# Fitting a helical minibinder to the loops of an AA9 monooxygenase

The starting design is a 73-residue minibinder that lays two helices across the surface loops of a fungal AA9 lytic polysaccharide monooxygenase.

Target sequence: MKCVSLLLSLAAAVPAHTIFQEIGINGVMQARYDYMRLPSYDGPITDVTSTYMACNGGPNPLVQISNDVASVTAGSTITLQWVQTLTTDFDTGLIIDSSHLGPVMVYMAKVSSATGPIPNSGWFKIYEDGYDPSTKTWAVTKLINNKGKVTVTIPSCLPAGDYLFRGEIIALHAASSYPGAQCYMECAQLRIMSGGTTTPTTYNIPGIYNPTDLGITFNLYNGFTSYTIPGPPVFTC

Starting binder: MSEEEIERDLFIIDKFLAIVEYRFKRLETLAEELKTSDDPGKVMRKFIKALRSFIRSVKNLEKFLEEFKEKLR

Co-folded model of the target and the binder:
């Protein structure tokens, strides 16, 4: 009775989750779940030192590692589709609760196989959007207004090969102390068929964020005027 | 297995089933589109791709169910 009631209460009381679960390629949305590694738990990761920061999968396992790899060219645009749960309707459903303000980032890592192990190393950032002080607008608010979509460009200079493509949201509504920031991330499986020869500076995940980073421990409610997006700088060709 | 472990695994099974159900509904949608499409060949190519994705999601569920069954011994 208490255990069942508590589980039902927790499920009912955790309304704000989000999952990156579909990609678009050059403006053409692919089938839902294709190319994706999908979590079994749609809640956040709050331990920024966890190995699960890379492509999710804990404490509960991934319910899908797709066998499909999306073939693209370097310089292609990728649209990330976020929505609250694996069954939420993209057009009519919630994207993420509007209180979950924070930045949106995209990372990539070159791997030997896009369906293979999640690496600790080799990660580089290709996109970030945080807080615009002139409009007082967060990336999450723009994402919600765009029906859960954000579009980024794969750097045109990247070598051909297999990559993991990591979308991330950090929600800051409970981030005034650590643990508190809520990290949401999933990985898509890409193959760059043709590109360039530039090798980006790479970083470790975990390792890109520290508990004391200004973008990880941050108070939304104290009259802030700016926000420093955590992690490495965006890679550009 | 503890009661908590069983409840966690049943929750995970529900997520596998959600993907299977969504992919089956997509097959139904494409079958309806085929009836009225101006380009049935294109719709049929989408249908075959969607069918392969559906079969894979069923196989993923089966694999997890076999693992769950072994824990019940």
């Amino acid at each position: 009775m208490k255990c069942v009631s508590l589980l039902l209460s927790l499920a009912a009381a955790v309304p704000a989750h989000t999952i990156f679960q579909e990609i678009g390629i050059n403006g053409v949305m692919q089938a839902r779940y294709d190319y994706m590694r999908l979590p079994s738990y749609d809640g956040p990761i709050t331990d920024v030192t966890s190995t699960y920061m890379a492509c999710n999968g804990g404490p509960n396992p991934l319910v899908q590692i797709s066998n499909d790899v999306a073939s693209v060219t370097a310089g292609s645009t990728i649209t990330l589709q976020w929505v609250q749960t694996l069954t939420t309707d993209f057009d009519t459903g919630l994207i993420i609760d509007s209180s979950h303000l924070g930045p949106v980032m995209v990372y990539m890592a070159k791997v030997s196989s896009a369906t293979g192990p999640i690496p600790n190393s080799g990660w580089f950032k290709i996109y970030e959007d945080g807080y615009d002080p002139s409009t007082k607008t967060w990336a999450v608010t723009k994402l919600i207004n765009n029906k859960g979509k954000v579009t980024v460009t794969i750097p045109s200079c990247l070598p051909a090969g297999d990559y993991l493509f990591r979308g991330e949201i950090i929600a800051l509504h409970a981030a005034s102390s650590y643990p508190g920031a809520q990290c949401y991330m999933e990985c898509a499986q890409l193959r760059i068929m043709s590109g360039g020869t530039t090798t980006p500076t790479t970083y470790n995940i975990p390792g890109i964020y520290n508990p004391t980073d200004l973008g990880i421990t941050f108070n939304l409610y104290n009259g802030f005027t700016s926000y420093t997006i955590p992690g490495p700088p965006v890679f550009t060709c | 297995m503890s009661e908590e472990e069983i409840e966690r695994d049943l929750f995970i099974i529900d997520k596998f089933l959600a993907i299977v159900e969504y992919r089956f509904k997509r097959l139904e949608t494409l079958a309806e589109e085929l009836k009225t499409s101006d380009d049935p060949g294109k719709v049929m190519r989408k249908f075959i791709k969607a069918l392969r994705s559906f079969i894979r999601s069923v196989k993923n569920l089966e694999k997890f169910l076999e693992e769950f069954k072994e824990k019940l011994r």

On the binder's first helix, I12, K15, F16, I19 and Y22 rest against a patch that includes the target's Y33, S40, V63 and L86, while R23 forms a salt bridge with target D34. From the second helix, K49 also pairs with D34, and R56 leans on target N67.

All structures and binding outcomes here are computer predictions, not measurements. Each mutant is built from, and compared with, the best design so far, and every swap is in the binder.

## Around the target's Y33 and D34

What does I19M+K49Y do? It is predicted to destabilize the complex severely, leaving no reliable binding pose. I19 had nestled against target Y33, V63 and L86, and K49 had bonded to D34 and Y35. Methionine is more flexible than isoleucine and tyrosine cannot form a salt bridge, so either swap could be responsible.

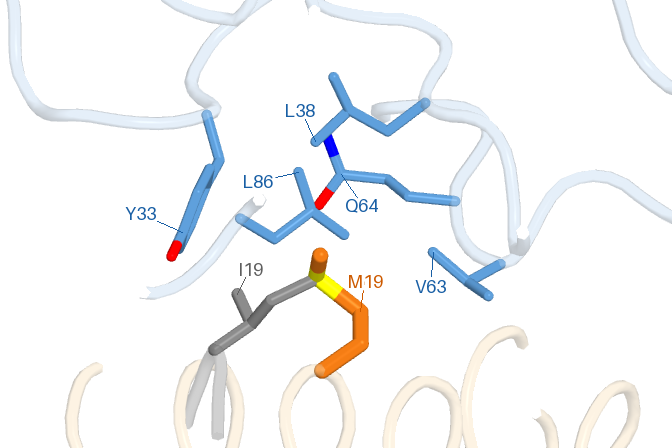
Binder swap I19M near target Y33, V63 and L86, with the old side chain in gray, the new one in orange and target residues in blue. Here and below, any dashes link polar atoms that lie close in one sampled model; some don't hold up in repeat predictions, and the text doesn't count them.

How does K15Q fare alone? Predicted binding is reduced. Lysine lay against target S40, whereas glutamine only grazes it and its neighbors. Binder Y22 gains a hydrogen bond to the backbone of target R32, but I19 loses touch with target L86. Lysine's long carbon stem may fill this spot better.

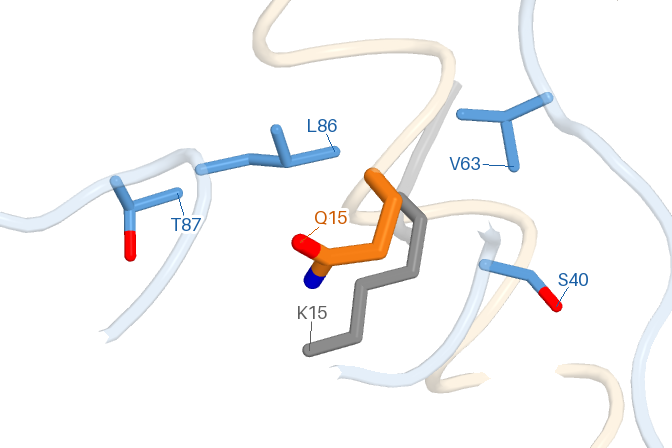
K15Q beside target S40, V63, L86 and T87.

What about E7N+R23A? The pair is computed to be strongly unfavorable, and the binder finds no convincing placement. E7 had no lasting contact, while R23 touched target Y33, paired with D34 and hydrogen-bonded to Q64. Alanine can do little of that, making R23A the likelier cause, though it is not tested alone.

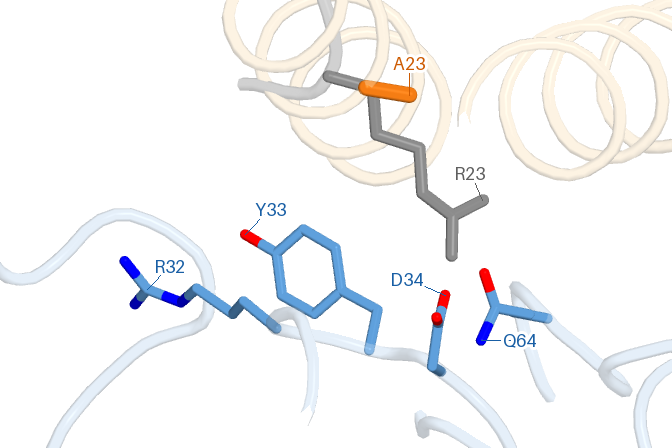
R23A among target R32, Y33, D34 and Q64.

How does the complex respond to F11K+Y22W+N60K? Predicted binding drops. Position 11 loses its faint contact with target S40, tryptophan covers target R32 and Y33 as tyrosine did, and K60 merely brushes target Q64 through S66. Binder K49 also loses its salt bridge to D34, a plausible cost that cannot be assigned to any one swap.

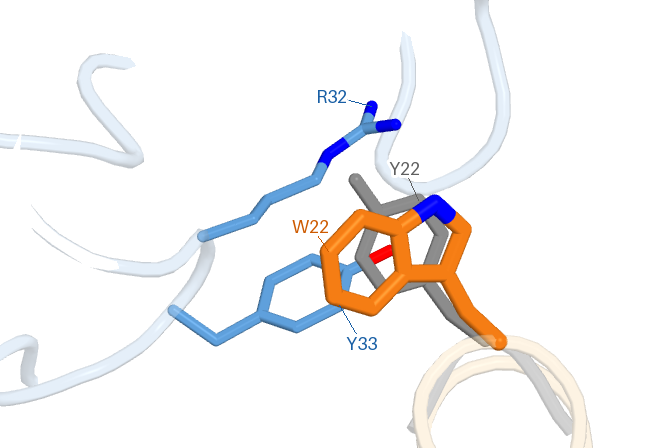
Y22W against target R32 and Y33.

## The second helix and the acidic patch

Does E62K make a difference? It is predicted to stabilize the complex, and becomes the best design so far. Neither side chain keeps contact with the target, yet binder K49 gains a salt bridge to target D68 and Y22 bonds to the backbone of target R32. The effect appears indirect: perhaps extra positive charge suits a site bearing D34 and D68.

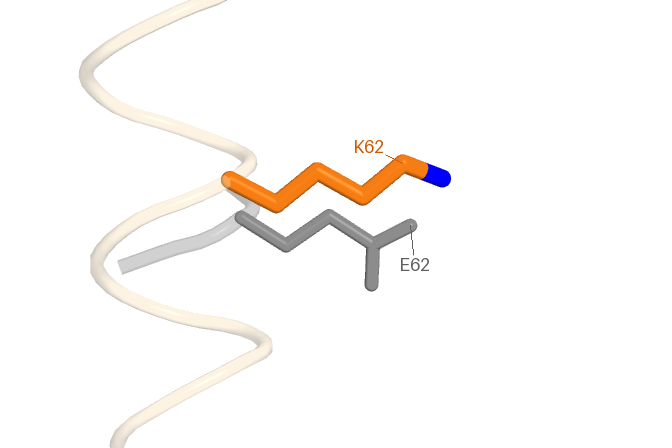
E62K, with no target residue close enough to be drawn.

What follows from R23H+K49A+R56K? Predicted binding falls sharply, and no dependable pose remains. R23 and K49 had supplied salt bridges to the target's aspartates, and R56 had rested on target N67. Histidine is shorter and mostly neutral, and alanine is uncharged, so lost charge pairing is a reasonable suspect.

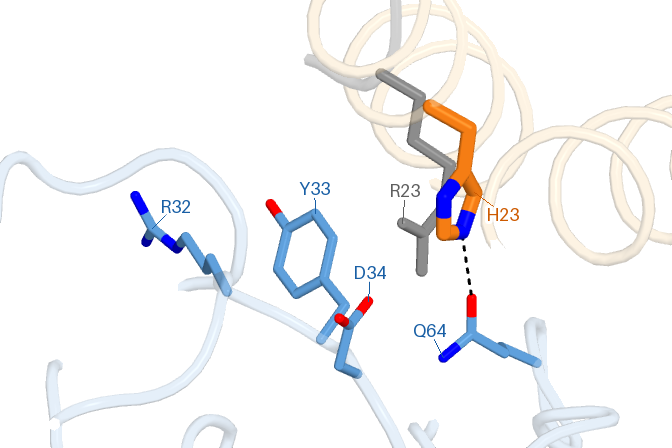
R23H near target Y33, D34 and Q64.

## Facing the target's V63

Where does F16K+R26Q+F64D lead? It is computed to be highly unfavorable. K16 still meets target V63, Q26 loosens arginine's contact with target A31, and position 64 has no stable partner before or after. These modest changes hardly explain the loss, though replacing phenylalanines with charged residues could disturb the binder's own core.

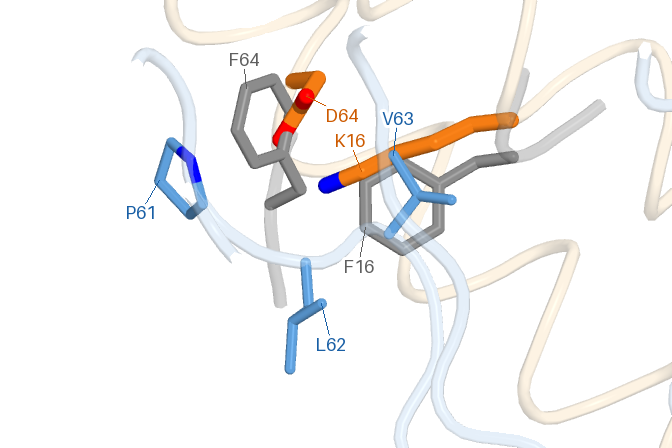
F16K and F64D near target P61, L62 and V63.

And F16R by itself? This too is predicted to destabilize the complex greatly. Arginine keeps the contact with target V63 and even hydrogen-bonds to its backbone, so the contacts alone would mislead. A long, charged chain probably suits this nonpolar neighbor less than a ring does.

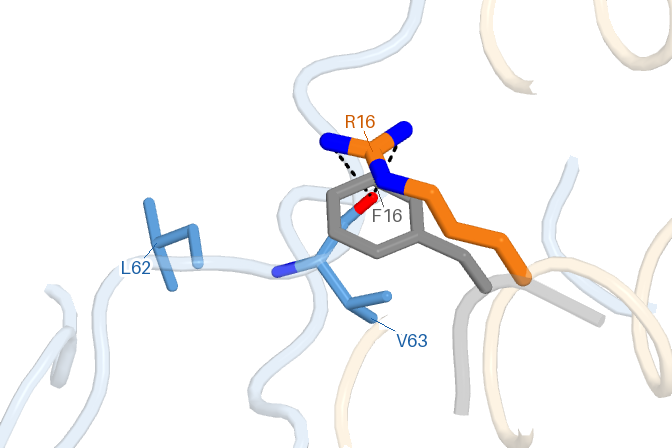
F16R beside target L62 and V63.

What happens with F16H+S53R? Predicted binding improves, and both swaps are carried forward. Histidine keeps a ring against target V63. Where serine only skimmed target D34 and D68, arginine forms salt bridges with both, as binder K49 gives up its own. Binder K15 also gains contact with target L86. Arginine's reach is an appealing explanation, but neither swap is isolated.

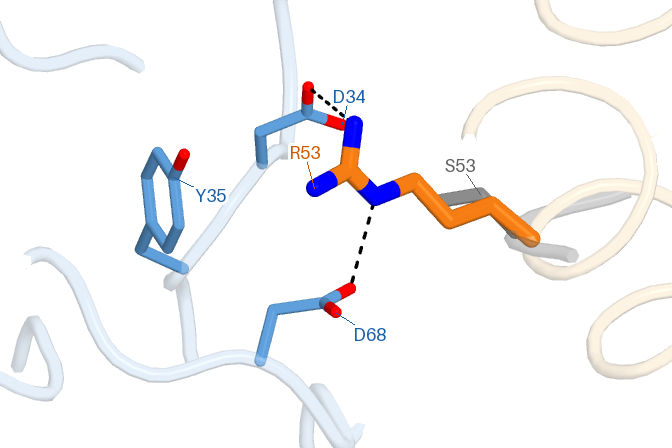
S53R with target D34, Y35 and D68.

## Along the target's P61 to D68 loop

How does R26S+R56K compare? Predicted binding is much weaker. Position 26 loses an already marginal contact with target A31. Lysine at 56 stays against target N67 but lacks the hydrogen bond that arginine now makes there. That bond may matter, although R26S could share the blame.

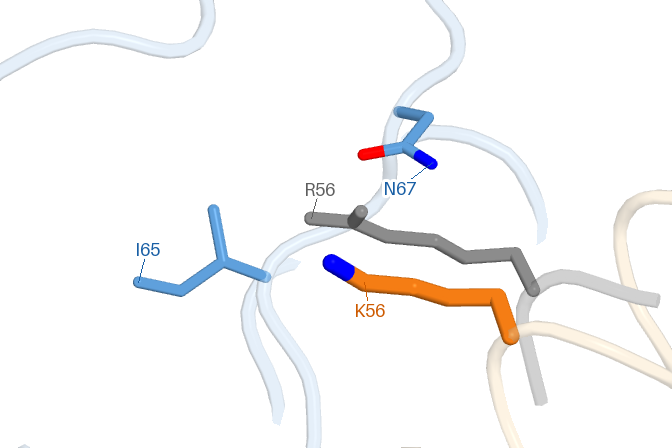
R56K near target I65 and N67.

What is the effect of R8H+I19A+R53K? It is computed to be very unfavorable, with no trustworthy pose. R8 had touched target N60, I19 had covered Y33 and V63, and R53 had bridged D34 and D68. Alanine likely leaves a hollow, and lysine retains charge without arginine's broad hydrogen-bonding head, but their costs cannot be separated.

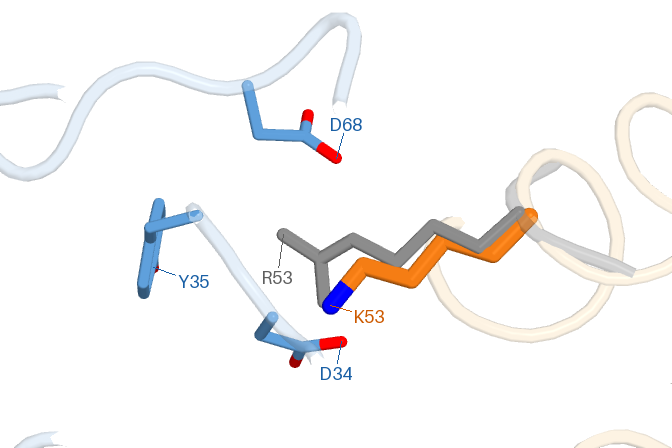
R53K laid onto the earlier design's pose, with target D34, Y35 and D68.

Does R56N+N60Q shift the balance? Predicted binding is essentially unchanged, so the pair is not adopted here. N56 stays against target N67 but hydrogen-bonds to the backbone of I65 instead. Q60, longer than the asparagine that just reached target V63, lies along Q64 and also bonds to the I65 backbone. Binder H16 and R53 gain hydrogen bonds to the target's V63 backbone and Y35, respectively. The new bonds may simply offset the loss of arginine and the cost of shedding water.

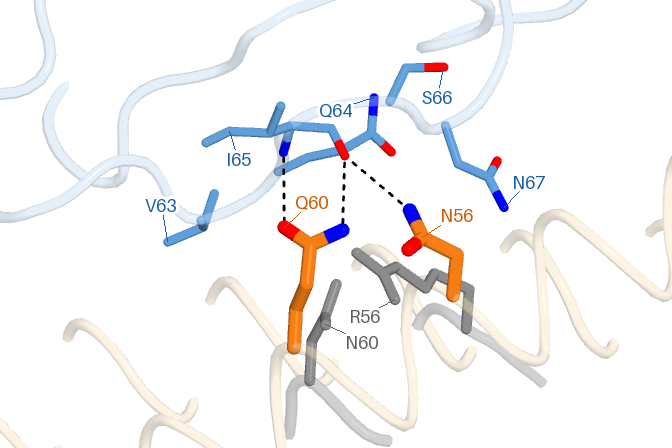
R56N and N60Q along target V63 to N67.

What if the same pair comes with A18I, as A18I+R56N+N60Q? This mutant is predicted to stabilize the complex, and all three swaps are kept. The same hydrogen bonds appear, while binder K15 loses a salt bridge to target D42. Alanine at 18 hardly reached target Y33 and T87, but isoleucine sits firmly against T87. Since the pair alone was neutral, the gain points to A18I in this setting, probably through better nonpolar packing.

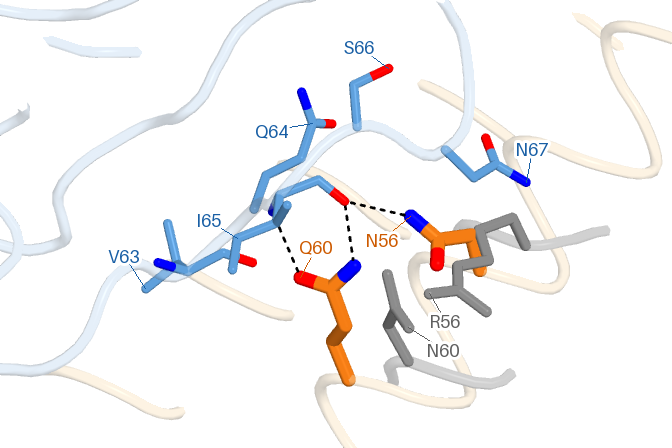
R56N and N60Q, here in the mutant with A18I, beside target Q64, I65 and N67.

What does F64L bring? Predicted binding is greatly reduced. In the best design so far, F64 rests on target P61, a contact leucine fails to hold. Binder N56 also loses its hold on target I65 and N67, and Q60 slips off Q64. Aromatic rings pair well with proline, and this one may steady the second helix against the loop.

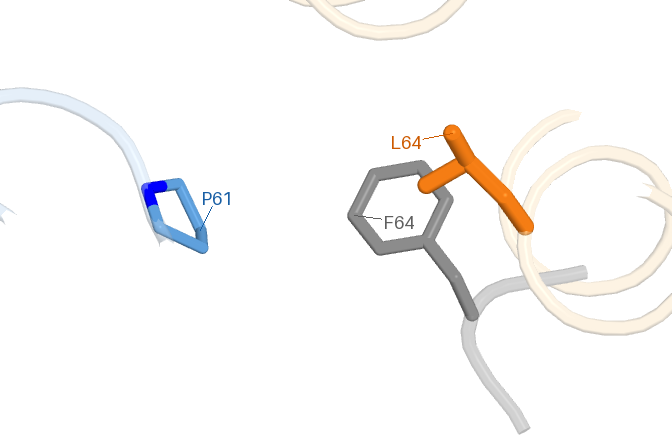
F64L beside target P61.

And how does R52T+Q60F+F64L turn out? It is predicted to destabilize the complex markedly. Position 52 loses its backbone hydrogen bond to target N67, F60 keeps neither of glutamine's contacts with Q64 and I65, and L64 again misses P61. Binder N56 lets go of the I65 backbone too. F64L is costly alone, so the effects of the other swaps remain unclear.

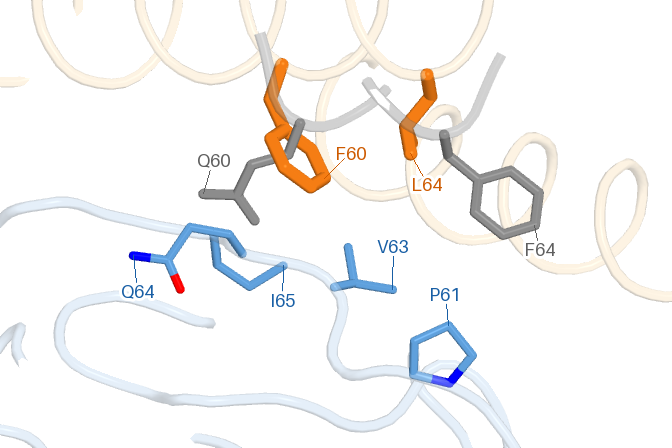
Q60F and F64L near target P61, V63, Q64 and I65.

## What this target wants

The best design overall carries F16H+A18I+S53R+R56N+N60Q+E62K. Its predicted binding is far better than the starting design's, and its modelled interface is confident.

Final binder: MSEEEIERDLFIIDKHLIIVEYRFKRLETLAEELKTSDDPGKVMRKFIKALRRFINSVKQLKKFLEEFKEKLR

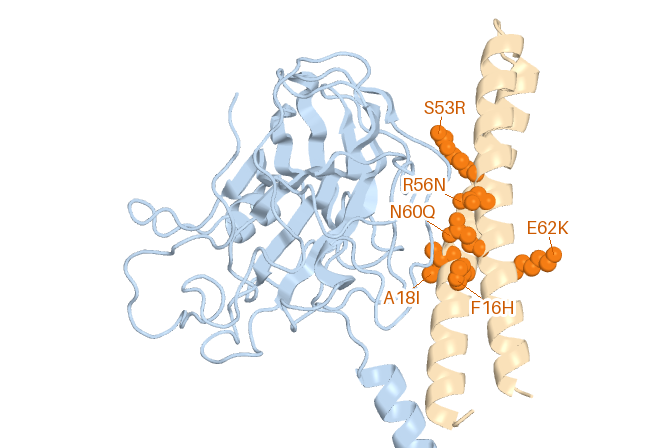
The final complex, with the target in pale blue, the binder in pale orange and side chains that differ from the start as orange spheres.

On the binder's first helix, the predictions favor nonpolar bulk: I12 against target S40 and N60, I18 against T87, and I19 and Y22 over Y33. They also favor lysine at 15 and a ring at 16, facing target V63.

The target's acidic patch appears to want arginines, with binder R23 reaching D34 and R53 spanning D34 and D68. Lysine at 62 helps without direct contact. Along the neighboring loop, binder N56 and Q60 offer amides to the backbone of target I65, though that pair is neutral alone, and F64 supplies an aromatic ring for target P61.

The clearest swaps to avoid are F16R, F64L and K15Q, each computed to be unfavorable by itself. Replacing I19 or R23, or putting lysine at 56, also accompanies large predicted losses, but only in combination with other swaps, so those warnings are less certain.